# Side-chain swaps in a minibinder against a stress-response A/B barrel protein

A binder for this site on a stress-response A/B barrel domain-containing protein, from the Terrabacteria group, has to satisfy mixed chemistry. Helices present charged and polar groups next to small residues, while nearby strands contribute hydrophobic side chains. The problem is to cover nonpolar surface without leaving buried polar groups unpaired.

Target sequence: MLRHVVMFGWKPEVPAEKVREIEDAFRALPARIPQVAAFEWGTDVSVQGFSRGFTHCFVVSFASEADRDGYQAHPDHQAFIALSRPNVAQLLTFDYFTTT

Starting 87-residue minibinder: SESEEELLFELRIVMVVMVRRLARRGGARNESARESVRREFRRLVRELREALRGDPELQRELREIEEQFEEVFRNLDRPDFWAFLFI

In silico complex, binder last:
């Protein structure tokens, strides 16, 4: 399984309702993009203060690298980029293959 | 048609792969590599434009893909811009 981890930190001026709109849009992608094998997400609940401004973490799973390519090329993913990009102060991506 | 729609989806995949290739290993600083990729992509667009002559809606989608590629290409010096293709 290929895990595609995406973390966001939002610009200070972005209101909570806009963040909620982006959350809902990302959550809608698995049903629209058949290449997505699994999807989970959450917000930071760490108590140590080392999240460095990141508040959101999304994990999109794929059966293969080809499925990740198809996801990234999908028009609905492109629409999600257009919605999310203007609001993001920090982006982190981290991809790995599971050993289990 | 479905086969023509599949060709446009494949072109979108090619765009993602080409941009990823340029983003790695300092490709954004290599003018020859950048121009080679731009030329290759433009050739694919021309071939598809001819193949899709009879379908104005698919021609419009092809132009949108072409415009997206060119915008990304103009912003290759901005990692914060093109990294979003890979979310």
């Amino acid at each position: 399984m290929l895990r595609h981890v995406v973390m966001f930190g939002w610009k200070p001026e972005v209101p909570a309702e806009k963040v909620r709109e982006i959350e809902d849009a990302f959550r809608a992608l698995p049903a629209r993009i058949p290449q997505v094998a699994a999807f989970e997400w959450g917000t930071d609940v760490s108590v140590q203060g080392f999240s460095r401004g990141f508040t959101h973490c999304f994990v999109v799973s794929f059966a293969s690298e080809a499925d990740r390519d198809g996801y990234q090329a999908h028009p609905d993913h492109q629409a999600f980029i257009a919605l999310s990009r203007p609001n993001v102060a920090q982006l982190l991506t981290f991809d790995y293959f599971t050993t289990t | 048609s479905e086969s023509e729609e599949e060709l446009l989806f494949e072109l979108r995949i090619v765009m993602v792969v080409m941009v990823r290739r340029l983003a790695r290993r300092g490709g954004a600083r290599n003018e020859s590599a950048r121009e080679s990729v731009r030329r290759e992509f433009r050739r694919l667009v021309r071939e598809l434009r001819e193949a899709l002559r009879g379908d104005p809606e698919l021609q419009r989608e092809l132009r949108e893909i072409e415009e997206q590629f060119e915008e990304v290409f103009r912003n290759l010096d901005r990692p914060d811009f093109w990294a979003f293709l890979f979310i």

Every structure and binding outcome here comes from computation rather than experiment. Each candidate is compared with the parent sequence, meaning the best design up to that point. Swapped residues always belong to the binder, and their contacts to the target.

## 1. Positions 12, 85 and 87

This candidate has phenylalanine in place of Arg12, isoleucine in place of Leu85 and methionine in place of Ile87. Arg12 rests on target Ala73 and Pro75, Leu85 grazes the surface, and Ile87 lies against Val6, Phe80, Ile81 and Leu91. Engineered into the parent sequence, the swaps greatly loosen predicted binding. No reliable pose emerges, so the contacts cannot show which is responsible.

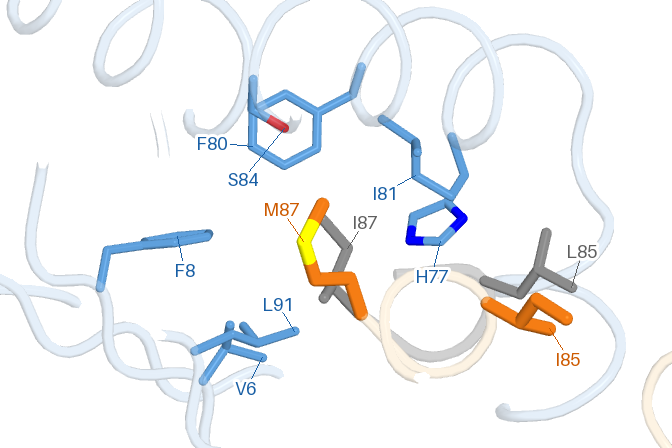
Methionine 87 and isoleucine 85 near target Val6, Phe80, Ile81 and Leu91, with old side chains gray, new ones orange and target residues blue. Each close-up shows one of several predicted models, with close polar atoms joined by dashes; only those that persist from model to model count as bonds in the text.

## 2. Position 86

Leucine goes in place of Phe86, which packs against target Gln72 and hydrogen-bonds through its backbone to His4 and Gln72. The swap seems to diminish predicted affinity. Leucine keeps these contacts, so the loss may reflect a flat ring covering the glutamine better than a branched chain does.

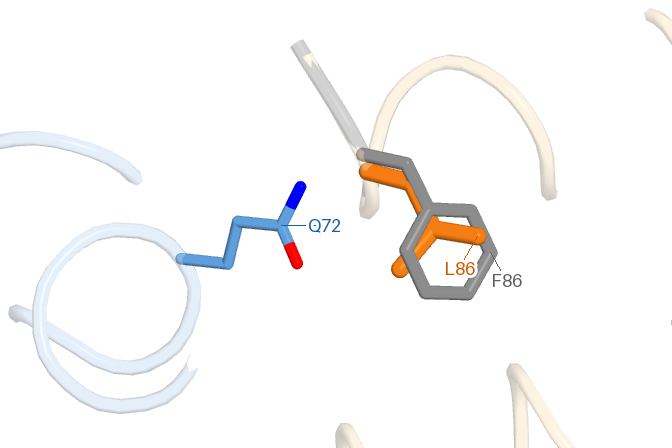
Leucine in place of Phe86, beside target Gln72.

## 3. Position 87

Methionine alone goes in place of the terminal Ile87, which fills the target's hydrophobic patch and bonds through its backbone to His4 and Tyr71. Against the parent sequence, the computed outcome is negative for binding. Methionine trades Val6 for Phe8 and adds a backbone bond to His77. Compact, branched isoleucine probably fits better and loses less flexibility when buried.

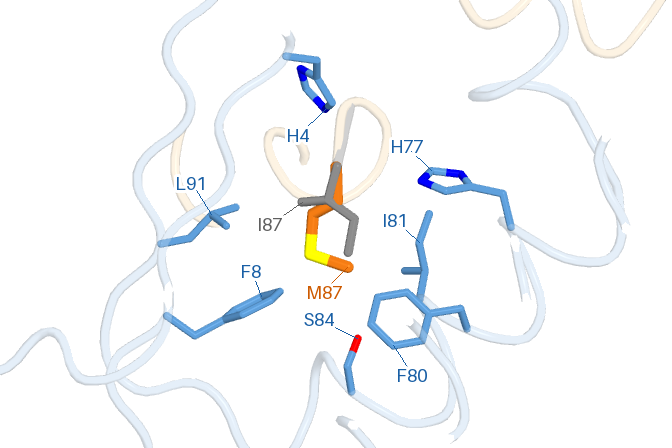
Methionine in place of Ile87, among target Phe8, His77, Phe80, Ile81 and Leu91.

## 4. Position 9

The swap is tyrosine in place of Phe9, a first-helix residue lying on target Gly70 and His74. With tyrosine introduced, predicted affinity rises. It hydrogen-bonds to Gln35 and the Gly70 backbone and extends its packing to Ala73 and Pro75. The hydroxyl apparently finds polar partners at the ring's edge, outweighing lost packing of binder Arg12 on target Pro75 and binder Phe81 on target Arg85. Tyr9 is carried forward.

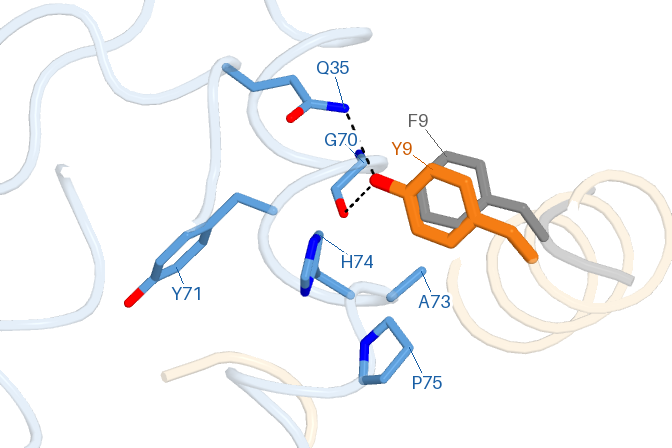
Tyrosine in place of Phe9, with target Gln35, Gly70, Ala73, His74 and Pro75.

## 5. Position 2

Alanine goes in place of Glu2, which has no lasting contact with the target. Modelled in the complex, this candidate is seemingly no different as a binder. Alanine also stays clear of the target, which probably explains the indifference, and Glu2 is retained.

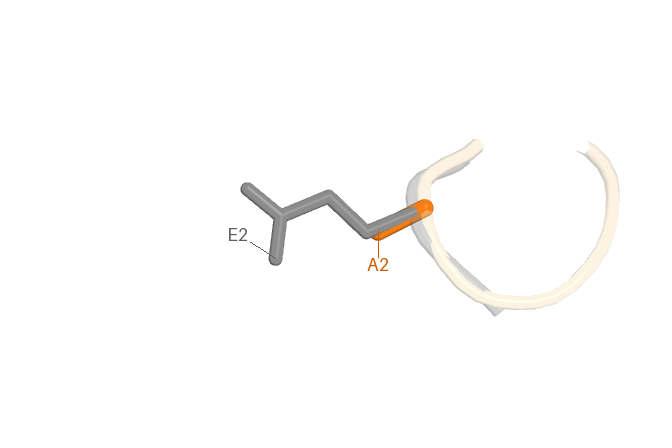
Alanine in place of Glu2, with no target residue close enough to draw.

## 6. Position 20

Lysine goes in place of Arg20, which forms a salt bridge with target Asp69 and a hydrogen bond with Gln72, close to the like charge of Arg68. Predicted binding comes out about equal to that of the parent sequence. Lysine reproduces these interactions, suggesting that either positive side chain serves. The parent sequence is unchanged.

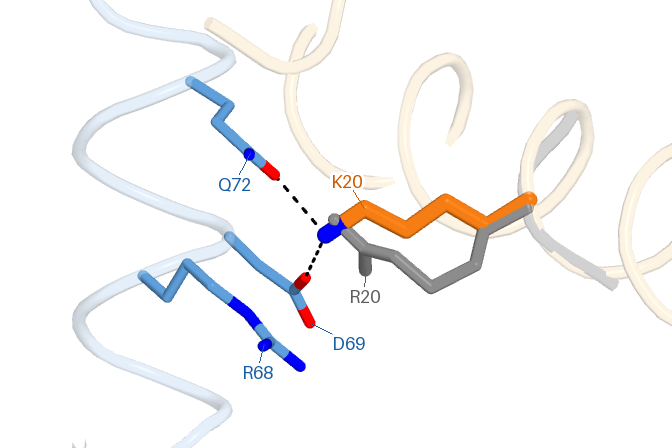
Lysine in place of Arg20, near target Arg68, Asp69 and Gln72.

## 7. Positions 9, 36 and 81

This candidate has phenylalanine in place of Tyr9, glutamate in place of Ser36 and histidine in place of Phe81. Tyr9 bonds to target Gln35 and Gly70, Ser36 has no steady partner, and Phe81 brushes Arg85. Together the swaps sharply loosen modelled binding. Phe9 loses the hydrogen bonds and the Pro75 contact, Glu36 stays off the target, and the His81 backbone bonds to Arg85. The missing hydroxyl plausibly contributes, but the other swaps may add to so large a drop.

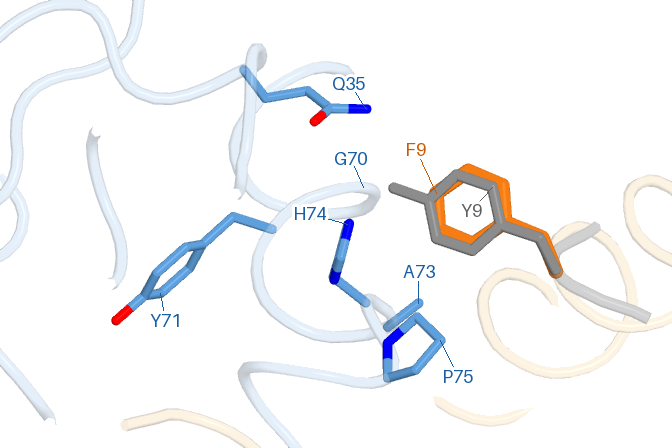
Phenylalanine in place of Tyr9, near target Gln35, Gly70, His74 and Pro75.

## 8. Positions 31, 50 and 81

The swaps are leucine in place of Glu31, arginine in place of Glu50 and histidine in place of Phe81. Both glutamates lie off the interface in the second helix, while Phe81 skims target Arg85. The set seems to leave predicted affinity intact and is not adopted. Only His81 makes contact, again through its backbone to Arg85, so it is unlikely to explain the previous loss alone.

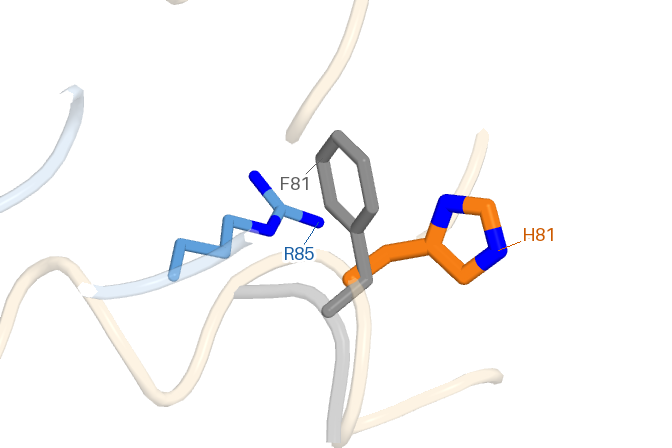
Histidine in place of Phe81, beside target Arg85.

## 9. Position 24

Lysine goes in place of Arg24, a loop residue with no stable target partner. The computed outcome is flat for binding. Lysine keeps the charge and likewise finds no partner, so little change is expected, and Arg24 stays.

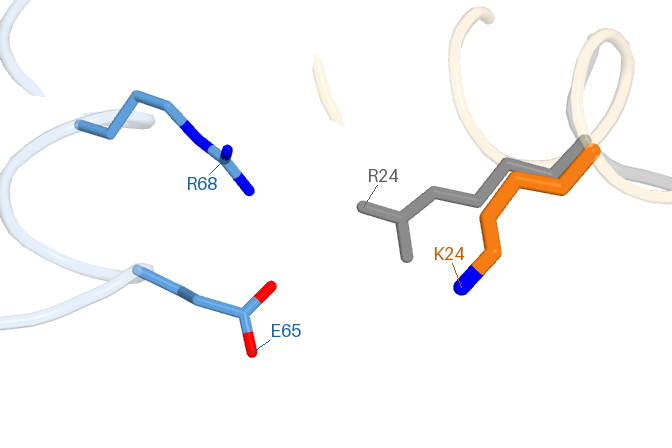
Lysine in place of Arg24, near target Glu65 and Arg68.

## 10. Positions 9, 16 and 86

This candidate has leucine in place of Tyr9, isoleucine in place of Val16 and glutamine in place of Phe86. Tyr9 covers the target around Gly70, Val16 meets Gln72 and Ala73, and Phe86 also lies on Gln72. With these swaps introduced, predicted affinity falls steeply. The binder has no dependable placement. Removing aromatic rings from both its first and fourth helices is a plausible cause, although no swap is isolated.

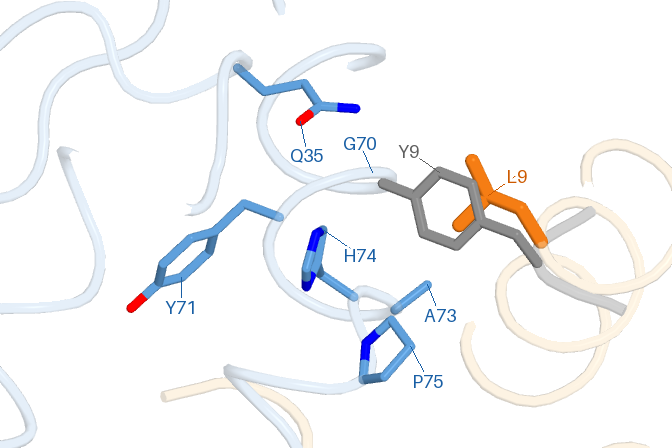
Leucine in place of Tyr9, near target Gln35, Gly70, His74 and Pro75.

## 11. Positions 20, 24 and 71

The swaps are lysine in place of Arg20, serine in place of Arg24 and aspartate in place of Glu71. Only Arg20 engages the target, at Asp69 and Gln72. The modelled candidate is seemingly a stronger binder, and all three swaps are carried forward. Lys20 keeps the same interactions, while Ser24 and Asp71 make no steady contact, so contacts do not explain the gain. Since Lys20 alone makes no evident difference, the other swaps or the combination presumably matter.

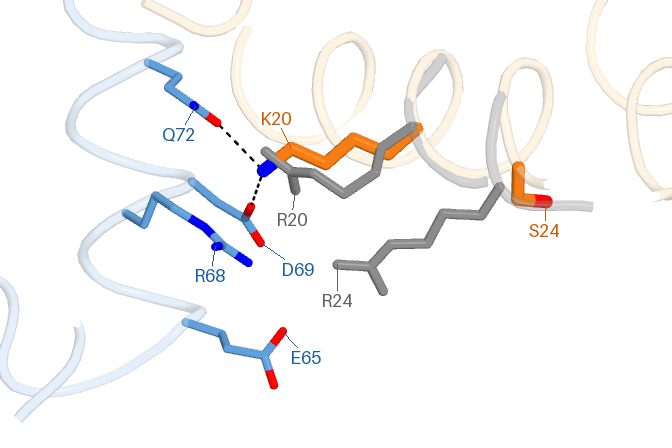
Lysine in place of Arg20 and serine in place of Arg24, near target Glu65, Arg68, Asp69 and Gln72.

## 12. Positions 8, 81 and 82

Valine goes in place of Leu8, histidine in place of Phe81 and tyrosine in place of Trp82. Leu8 has no steady contact, the Phe81 backbone now bonds to target Arg85, and Trp82 grazes that arginine. Predicted binding comes out stronger than for the parent sequence, and the set is kept. His81 preserves the backbone bond, while Val8 and Tyr82 stay off the target. No new contact accounts for the improvement, and no single swap can be credited.

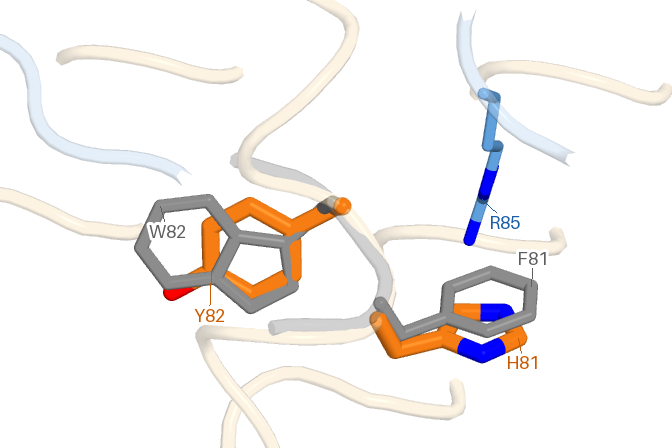
Histidine in place of Phe81 and tyrosine in place of Trp82, beside target Arg85.

## 13. Position 85

Methionine goes in place of Leu85, which lightly touches target Gln72, His77 and Ile81. Engineered into the parent sequence, the swap preserves predicted binding. Methionine makes the same glancing contacts, suggesting that either nonpolar chain suffices. Leu85 remains.

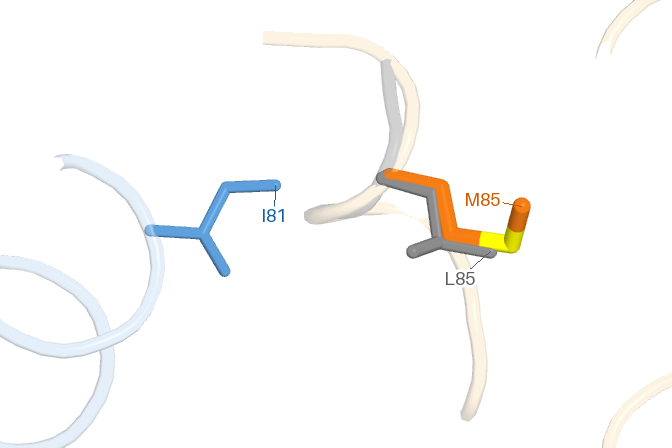
Methionine in place of Leu85, beside target Ile81.

## 14. Position 12

Glutamine goes in place of Arg12, which now packs only against target Ala73. The swap seems to leave computed affinity intact. Glutamine keeps that contact and also reaches Gln78, so the positive charge appears dispensable. With no clear gain, Arg12 stays.

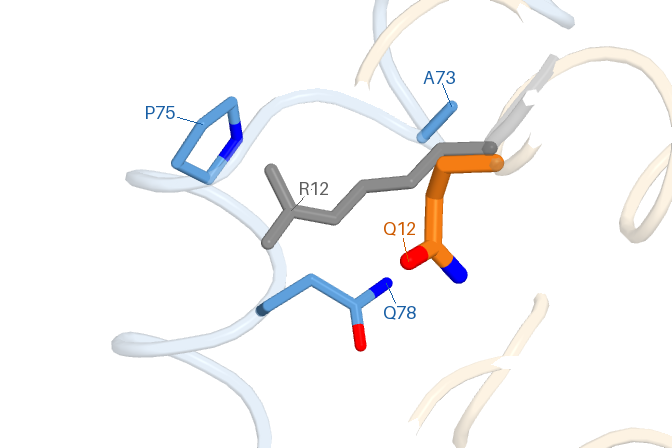
Glutamine in place of Arg12, near target Ala73, Pro75 and Gln78.

## 15. Positions 12, 85 and 86

This candidate has phenylalanine in place of Arg12 and glycine in place of both Leu85 and Phe86. Arg12 rests on target Ala73, Leu85 skims Ile81 and its neighbors, and Phe86 covers Gln72. The computed outcome is strongly negative for binding, with no trustworthy pose. Consecutive glycines remove packing surface and could unravel the end of the fourth helix, though Phe12 may also contribute.

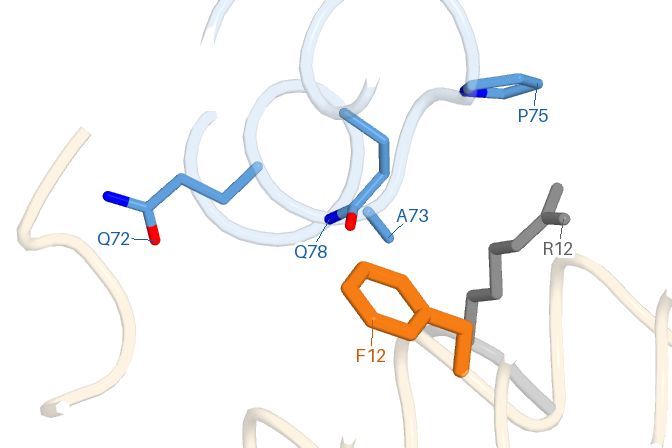
Phenylalanine in place of Arg12, laid onto the earlier design's pose near target Gln72, Ala73, Pro75 and Gln78.

## 16. Positions 9, 20 and 85

The swaps are phenylalanine in place of Tyr9, arginine in place of Lys20 and methionine in place of Leu85. Tyr9 bonds to target Gln35 and Gly70, Lys20 pairs with Asp69, and Leu85 makes only light contact. With these introduced, predicted affinity falls. Phe9 keeps the packing but loses the hydrogen bonds, while contacts at 20 and 85 are unchanged. Earlier single swaps at those positions make little difference, so the missing hydroxyl is the likeliest cause.

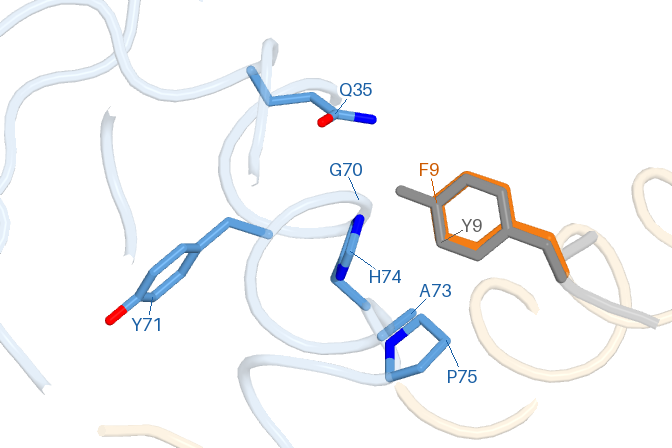
Phenylalanine in place of Tyr9, among target Gln35, Gly70, Ala73, His74 and Pro75.

## 17. Positions 9, 20 and 84

Glutamate goes in place of Tyr9, histidine in place of Lys20 and isoleucine in place of Phe84. Tyr9 spans target Gln35 to Pro75, Lys20 binds Asp69 and Gln72, and Phe84 lies on Arg85, Val88 and Leu91. The modelled candidate is seemingly a far weaker binder. Glu9 merely brushes Pro75, His20 keeps the Gln72 bond without the salt bridge, and Ile84 trades Val88 for Ile81. Binder Ile13 also leaves target Gly70. New packing by binder Val16 and Leu85 apparently cannot offset these combined losses.

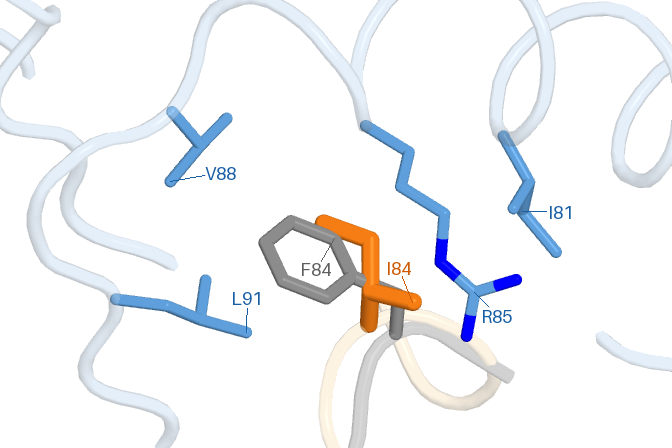
Isoleucine in place of Phe84, near target Ile81, Arg85, Val88 and Leu91.

## 18. Positions 12, 20 and 85

This candidate has phenylalanine in place of Arg12, leucine in place of Lys20 and valine in place of Leu85. Arg12 meets target Ala73, Lys20 pairs with Asp69, and Leu85 grazes the surface. Predicted binding comes out much weaker than for the parent sequence, and no pose is credible. Leucine cannot form the salt bridge, and valine is poorly suited to helices. Every candidate containing Phe12 loses its pose, but each also alters position 85, so the causes remain entangled.

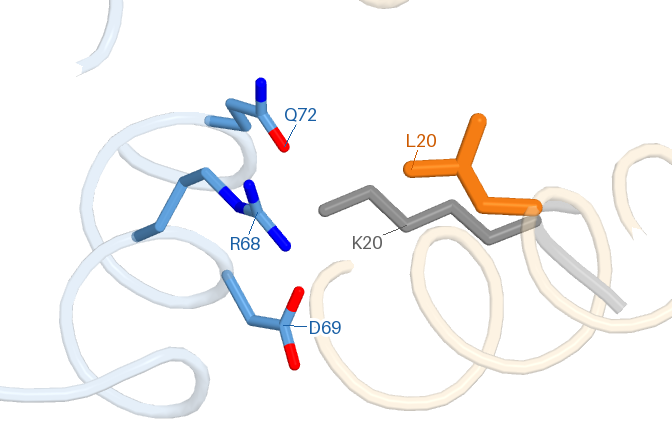
Leucine in place of Lys20, laid onto the earlier design's pose near target Arg68, Asp69 and Gln72.

## The resulting design and what the target favors

The best design overall is candidate 12, which carries Val8, Tyr9, Lys20, Ser24, Asp71, His81 and Tyr82. It is predicted to bind far better than the starting design, with a confidently modelled interface.

Final sequence: SESEEELVYELRIVMVVMVKRLASRGGARNESARESVRREFRRLVRELREALRGDPELQRELREIEEQFEDVFRNLDRPDHYAFLFI

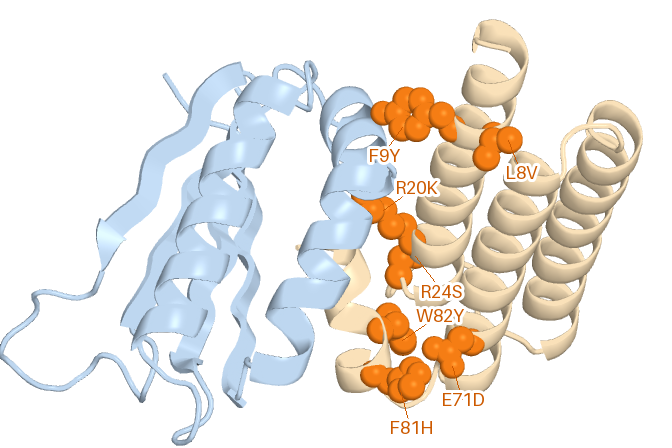
The whole final complex, with the target pale blue, the binder pale orange and side chains that differ from the start as orange spheres.

The predictions favor an interface carried by the binder's first helix and its C-terminal end. In the first helix, position 9 prefers tyrosine, whose ring covers target Gly70, Ala73, His74 and Pro75 while it hydrogen-bonds to Gln35 and the Gly70 backbone. Binder Ile13, Val16 and Val17 add nonpolar packing along the same target helix, though none is tested alone. Position 20 suits lysine or arginine, facing target Asp69 and Gln72, and position 12 accepts arginine or glutamine.

At the C-terminus, the models prefer phenylalanine at 86 against target Gln72 and isoleucine at 87 against Val6, Phe80, Ile81 and Leu91, with the backbone of both bonded to His4. Binder Phe84 covers target Arg85, Val88 and Leu91, and position 85 tolerates leucine or methionine. Binder Gln68 adds a hydrogen bond to target Gln78.

The predictions argue most directly against removing the Tyr9 hydroxyl, or placing leucine at 86 or methionine at 87. Phenylalanine at 12, an uncharged residue at 20, isoleucine at 84 and glycines at 85 and 86 also merit caution, although they appear only in combinations.